Researcher: The target is a LysR family transcriptional regulator from Pseudomonadota, possibly a single domain of it: MAAARRAGAGLGGTLRLRFVDSTVNALLPLILRAFQERHPGVDFQLEEGTTAEQVLALRHDRTDVGLVVLPVADAGDVRVEPLLRDRMVAALPDGHLLARRRHIALADLADDPWVMFAAHHGPGMHALLVTACAQAGFAPRVVQQPRQMQTTAGLVAGGIGVALMPRLFVPMQPKGITFCELKGAGSPLAYELAIAYRTPSPLVDALRETARSAVRELGLVAAT

The starting minibinder is: SLELVDLEFKEYVVFEKELLKKNKKLTKLTMKELKEFAKEYMEEVIEELEEEEEDEEEQEEFIEMVKVLFKDYLKEIKKISKKN

Here is the predicted structure of the unmutated complex.
Amino acid sequence: MAAARRAGAGLGGTLRLRFVDSTVNALLPLILRAFQERHPGVDFQLEEGTTAEQVLALRHDRTDVGLVVLPVADAGDVRVEPLLRDRMVAALPDGHLLARRRHIALADLADDPWVMFAAHHGPGMHALLVTACAQAGFAPRVVQQPRQMQTTAGLVAGGIGVALMPRLFVPMQPKGITFCELKGAGSPLAYELAIAYRTPSPLVDALRETARSAVRELGLVAAT
Amino acid sequence: SLELVDLEFKEYVVFEKELLKKNKKLTKLTMKELKEFAKEYMEEVIEELEEEEEDEEEQEEFIEMVKVLFKDYLKEIKKISKKN
Repeated sequence: MAAARRAGAGLGGTLRLRFVDSTVNALLPLILRAFQERHPGVDFQLEEGTTAEQVLALRHDRTDVGLVVLPVADAGDVRVEPLLRDRMVAALPDGHLLARRRHIALADLADDPWVMFAAHHGPGMHALLVTACAQAGFAPRVVQQPRQMQTTAGLVAGGIGVALMPRLFVPMQPKGITFCELKGAGSPLAYELAIAYRTPSPLVDALRETARSAVRELGLVAAT
Repeated sequence: SLELVDLEFKEYVVFEKELLKKNKKLTKLTMKELKEFAKEYMEEVIEELEEEEEDEEEQEEFIEMVKVLFKDYLKEIKKISKKN
């Protein structure tokens, strides 16, 4: 019965959770697994979305909580709690001359073809990438504009070009792609993830705690 | 939706302002490229609206509102450029 279940099995109900693409390889799976272990009576409703899509969904009560990339513009009454700080790394085809280096300057890639996330599907991240290239002294020659991080990695692995990608996305490395740390002016090229929600609840509070525990368990750098 | 497009443009502006605070030495190349990418973004949004909206009158009204929002964001980009 519902009362006995809450007393013995943790929380119940449905949690509507949205997340950005970069979380899907390591962070999101750990959050989901850990949450379900503590709260087996809770069903998820899951949907990937950009930061702007999630903020809009929260404002219109179409989701309970989101994992977003900062910055968040015009949040209104949406609460935004920084969760972790991450950095961009260079993604190179295995056969690239610089793929054997652990660290490269972004300017070393100035003459390469680029695979760059489409502006419409991630304006903040896109601006980060374009600005980094400009600060390194060049405008990237963009040959493909994929809509998803996973597609970006596949195109790089296939030899189409180079890219910048979140380090958080790296743990599930496809064959044919190598990741290099950035060095020089403007490094590290940092970004943050945050937890966003409008209405506190026991389920939202439990997810916020689970997410912070997952950041610690993965050895990621917490943001404050 | 128009609300989503507005948030997406504002996301650009917030990022650019925060970058300027952290790195006061932006080049003319940086600002030119940000303007070009913002223009490409507007064109992509309009193209998707033309493909998705079947009512020509509603489509035209929405496209005009997107252009007004873009004009406002170009003003914000120009302010950032002039401060550098």

Modeller: Every structure and outcome here is predicted, not measured in an experiment.

Researcher: Claim: the variant with S1D and L4N binds better than the starting design. Agree or disagree?

Modeller: Disagree; it is predicted to bind worse. The swaps add charge at the binder's tip and make a hydrophobic position in helix 1 polar. Neither design docks reliably, so contacts cannot explain the drop. The start remains the incumbent.

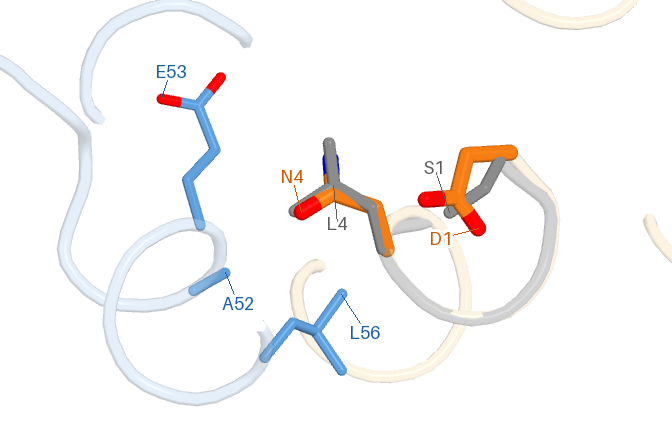
S1D and L4N with target Ala52, Glu53 and Leu56, showing old side chains in gray, new ones in orange and target residues in blue. Dashes in these pictures mark polar contacts in a single prediction; the text counts only contacts that most of the models share.

Researcher: Does E3V with L7V bind more tightly or more loosely than the incumbent?

Modeller: More loosely, in the prediction. Binder helix 1 gains two valines, which suit helices less well, but without a dependable placement that explanation is a guess.

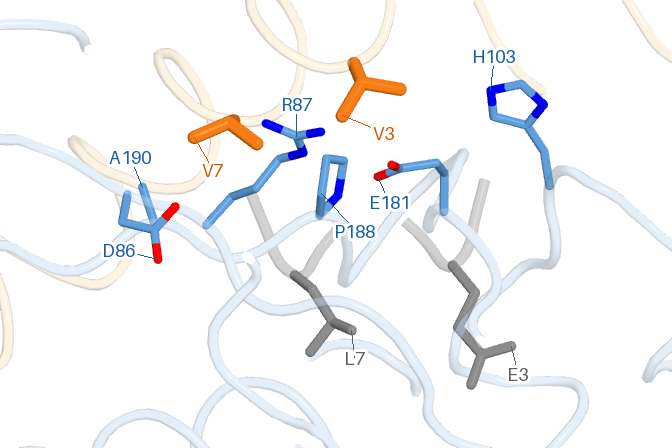
E3V and L7V with target Asp86, Arg87, His103 and Glu181, the old binder overlaid on the new pose.

Researcher: Does V45H leave the target bound more firmly?

Modeller: No, less firmly, as modelled. A polar ring replaces a small hydrophobic side chain in binder helix 2, and the docking stays uncertain.

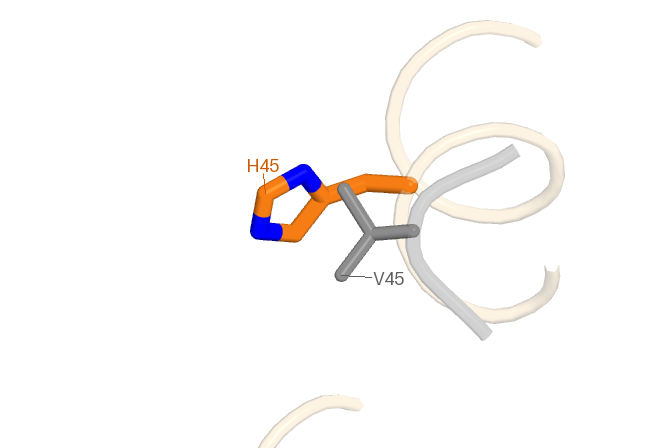
V45H, with the old binder overlaid on the new pose.

Researcher: Is Y12E with N23Y harmful or helpful?

Modeller: Harmful to predicted binding. The binder trades a ring for an acid in helix 1 and gains a ring in the following loop. There are no trustworthy contacts to interpret.

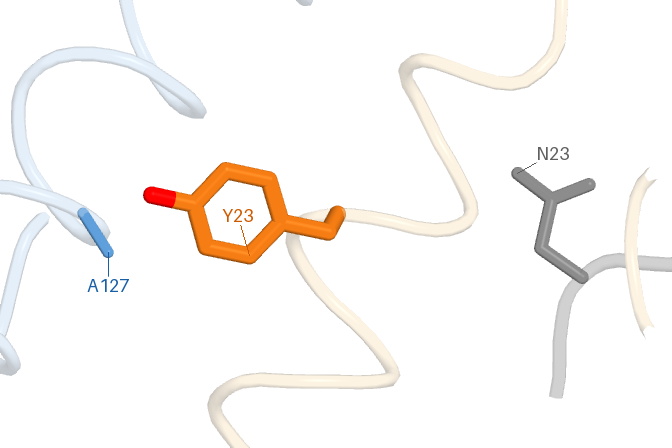
N23Y with target Ala127, the old binder overlaid on the new pose.

Researcher: Claim: E3W with V45N beats the incumbent. Agree?

Modeller: Disagree; computed binding is worse. With a bulky tryptophan in helix 1 and a polar asparagine in helix 2, the binder still finds no definite site.

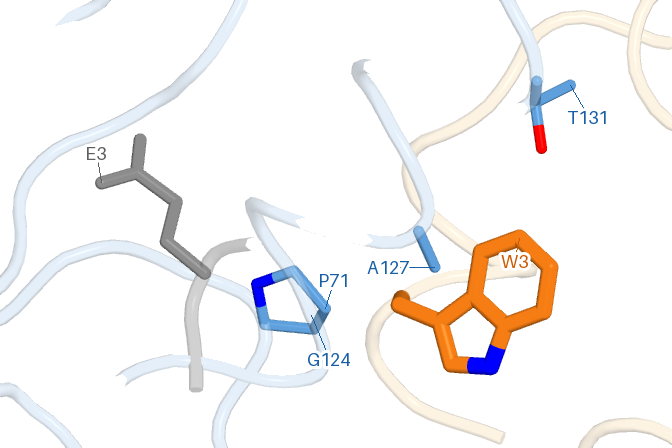
E3W with target Pro71, Gly124, Ala127 and Thr131, the old binder overlaid on the new pose.

Researcher: Is binding tighter or looser with E3D and E44I?

Modeller: It is expected to be looser. One binder acid shortens in helix 1, and another turns hydrophobic in helix 2. The placement is too uncertain to supply a reason, and the start is still the incumbent.

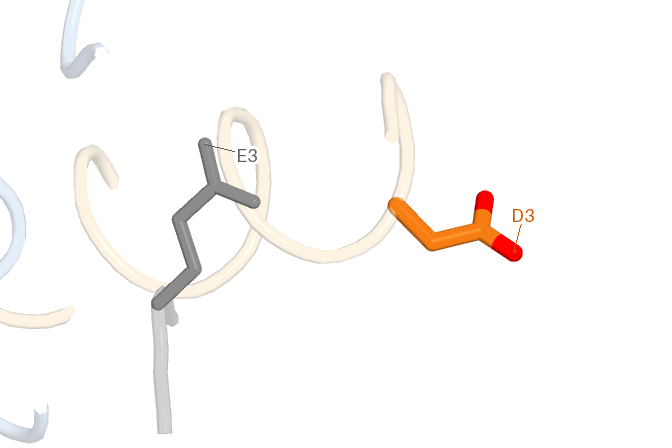
E3D, with the old binder overlaid on the new pose.

Researcher: Do T30L and K39E give a firmer hold?

Modeller: Yes, firmer in the prediction, and this variant becomes the incumbent. The binder now has a well-defined placement. In its helix 2, Leu30 rests against target Thr131 and Ala134, while Glu39 makes no consistent contact. Leucine plausibly suits those small, methyl-bearing residues better than threonine does, but the charge reversal could also contribute.

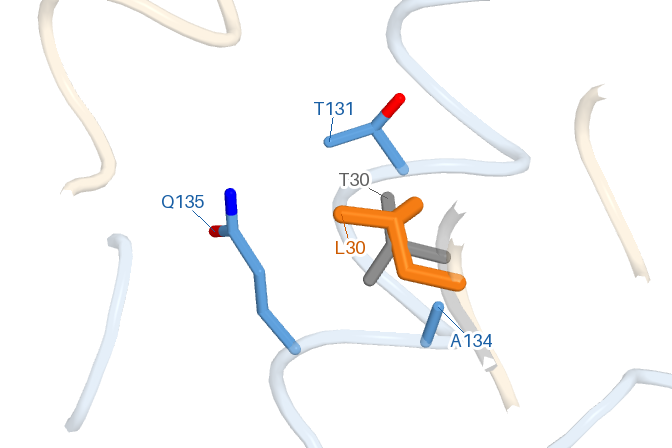
T30L with target Thr131, Ala134 and Gln135.

Researcher: Do E16L and E40Y harm or help the complex?

Modeller: Neither; predicted binding is about equal, so the incumbent stays. In helix 1, binder Glu16 grazes target Ala127 and Thr131, whereas Leu16 finds no lasting partner. In helix 2, binder position 40 only brushes target Gln145 with either side chain. Binder Leu29 and Glu33 lose their packing against target Phe138 and Ala139, and binder Glu44 loses its hydrogen bond to target His120. Why those losses cost so little is unclear.

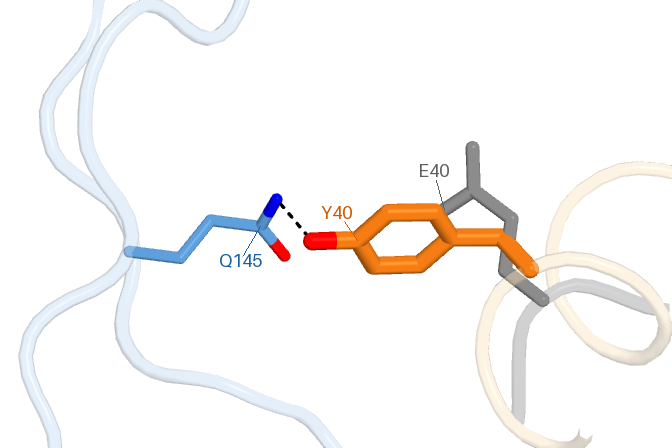
E40Y with target Gln145.

Researcher: Claim: E11D makes a better binder. Agree or disagree?

Modeller: Disagree; it is modelled as worse. Glu11, in binder helix 1, lies against target Pro123, and with aspartate the docking becomes uncertain. The charge is unchanged, so reach probably matters, or aspartate's poorer fit in a helix.

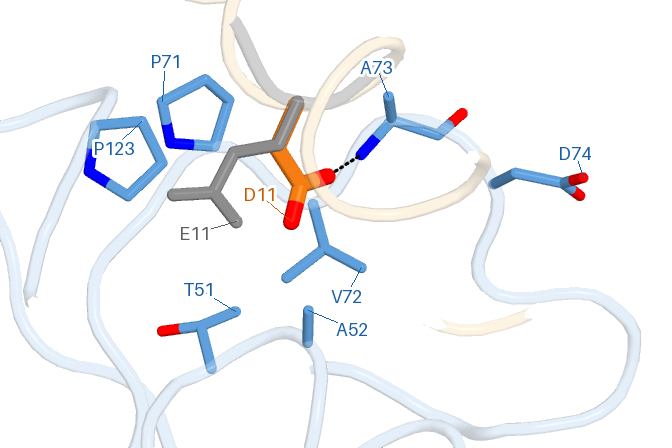
E11D with target Thr51, Ala52, Pro71, Asp74 and Pro123.

Researcher: Does E11D combined with L30F bind more tightly or more loosely than the incumbent?

Modeller: Far more loosely, by prediction. The incumbent sets Glu11 against target Pro123 and its Leu30 against target Thr131 and Ala134, but this variant has no reliable placement. It fares worse than E11D alone, suggesting that phenylalanine is too bulky where leucine fits.

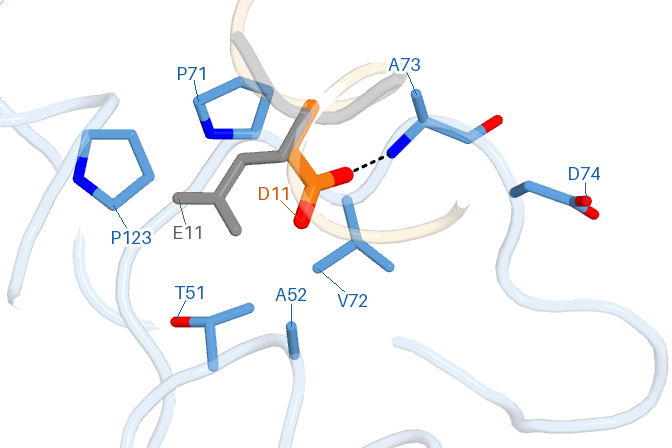
E11D in the double variant, with target Thr51, Ala52, Pro71, Asp74 and Pro123.

Researcher: Is the target held more firmly with L4A?

Modeller: No, far less firmly, as computed. Leu4, early in binder helix 1, nestles against target Ala52, Glu53 and Leu56. With alanine, the binder no longer settles in place. A lone methyl group probably cannot cover that patch, which points to leucine as an anchor.

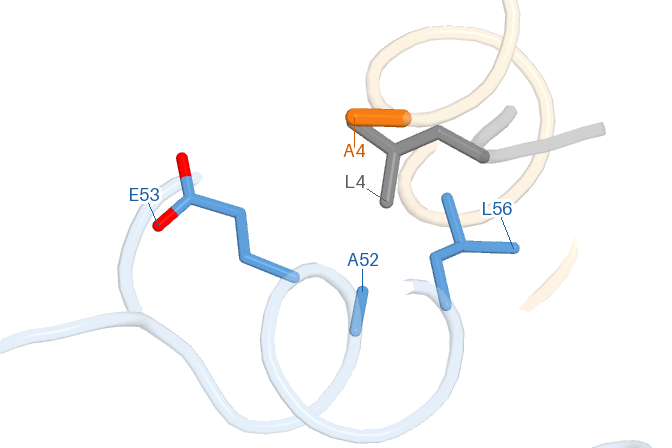
L4A with target Ala52, Glu53 and Leu56.

Researcher: Is E16F harmful or helpful?

Modeller: Helpful to predicted binding, so the swap is kept. Where binder Glu16 only skims target Ala127 and Thr131, Phe16 presses against that alanine. Leucine makes no lasting contact from this position, so the ring's size or shape may matter beyond hydrophobicity. Binder Asp6 also leaves the vicinity of target Asp74, perhaps easing repulsion, although binder Leu19 and Leu29 lose their packing against target Leu128 and Phe138.

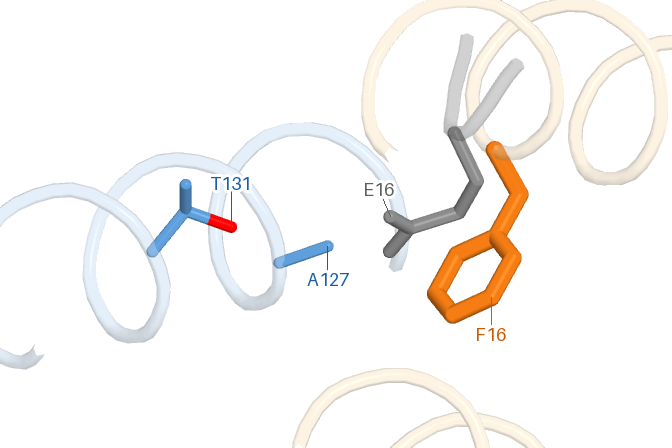
E16F with target Ala127 and Thr131.

Researcher: Claim: V14I with E48P improves on the incumbent. Agree?

Modeller: Agree; it is predicted to bind better, and both swaps carry forward. In helix 1, binder Val14 meets target Pro71, and the longer Ile14 reaches Ala73 in the same target loop too. Binder position 48, in helix 2, has no steady partner before or after.

Elsewhere, binder Glu8 gains packing against target Ala52 and Pro123, while nearing the target's like-charged Glu53. Binder Leu7 loses packing against target Ala52 and Val55, as does binder Lys10 against target Asp74. Better coverage of the loop may explain the gain, but neither swap is isolated.

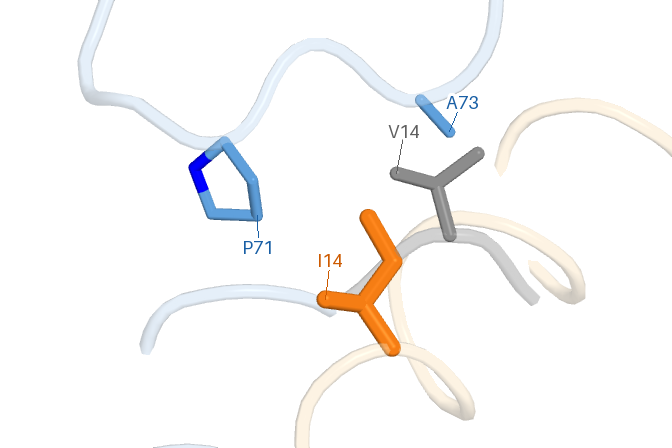
V14I with target Pro71 and Ala73.

Researcher: Does L26I tighten or loosen binding?

Modeller: It loosens modelled binding, so leucine stays. Both side chains contact target Ala134 from binder helix 2, while the distant binder Leu7 loses its packing against target Asp74. Branching nearer the backbone may shift how the binder sits, though the local contacts don't explain the result.

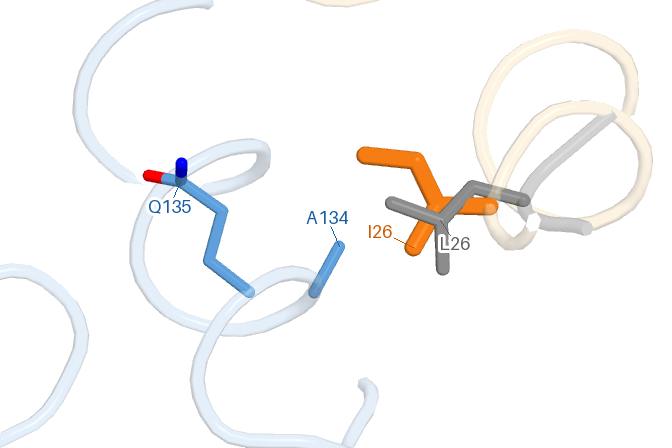
L26I with target Ala134 and Gln135.

Researcher: Do F15T and L19A leave the target more firmly bound?

Modeller: Yes, far more firmly in the prediction, and both are kept. Each shrinks a side chain in binder helix 1. Binder Phe15 contacts target Pro71, Ala127 and Leu128, whereas its threonine replacement sits against target Ala127 and Thr131. Binder Leu19 leans on target Thr131 and Gln135, which alanine merely grazes.

Binder Glu11 shifts its packing from target Pro123 to Thr51. Binder Leu26 and Leu29 pick up target Gln135 and Phe138 respectively, while binder Phe16 gives up target Thr131. Less bulk may let both helices seat better, but the credit belongs to the pair.

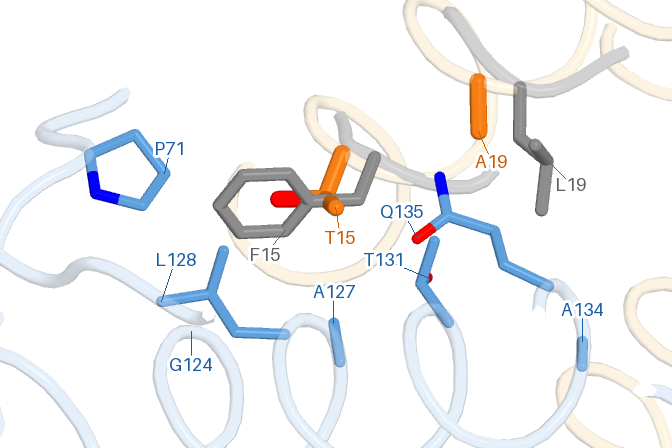
F15T and L19A with target Pro71, Ala127, Leu128, Thr131 and Gln135.

Researcher: Which design is best overall?

Modeller: That variant, carrying V14I, F15T, E16F, L19A, T30L, K39E and E48P. It has a confidently modelled interface and is predicted to bind far better than the start: SLELVDLEFKEYVITFKEALKKNKKLTKLLMKELKEFAEEYMEEVIEPLEEEEEDEEEQEEFIEMVKVLFKDYLKEIKKISKKN

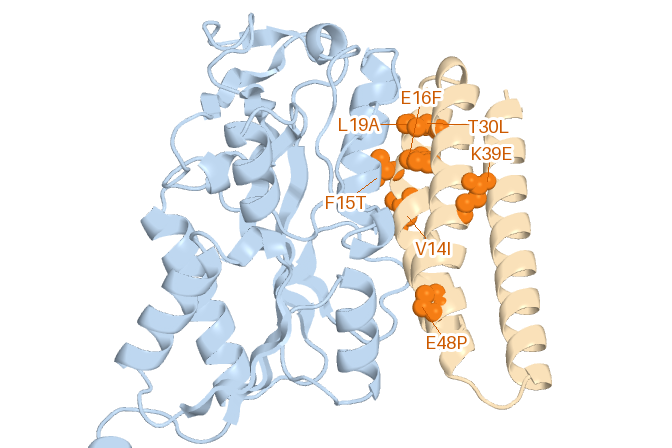
The whole final complex, with the target pale blue, the binder pale orange and side chains that differ from the start as orange spheres.

Researcher: What does this target want from a binder?

Modeller: The predictions favor two helices with side chains sized to fit. On binder helix 1, they favor leucine at 4 against target Ala52 and Leu56, and glutamate at 11, which in the final design hydrogen-bonds to the backbone of target Ala52 and Gly124. They also favor phenylalanine at 16 against target Ala127. From paired swaps, they support isoleucine at 14 and small residues at 15 and 19. On binder helix 2, they favor leucines at 26 and probably 30, around target Ala134.

The final model also shows salt bridges from binder Glu3 and Lys10 to target Arg59 and Asp74, and a hydrogen bond from binder Tyr12 to target His126. Binder Phe37, Glu40, Tyr41, Glu44 and Val45 surround target His120. No variant isolates what these contacts are worth.

The predictions disfavor trimming binder Leu4 or Glu11, isoleucine at 26, probably phenylalanine at 30, and keeping bulky residues at both 15 and 19.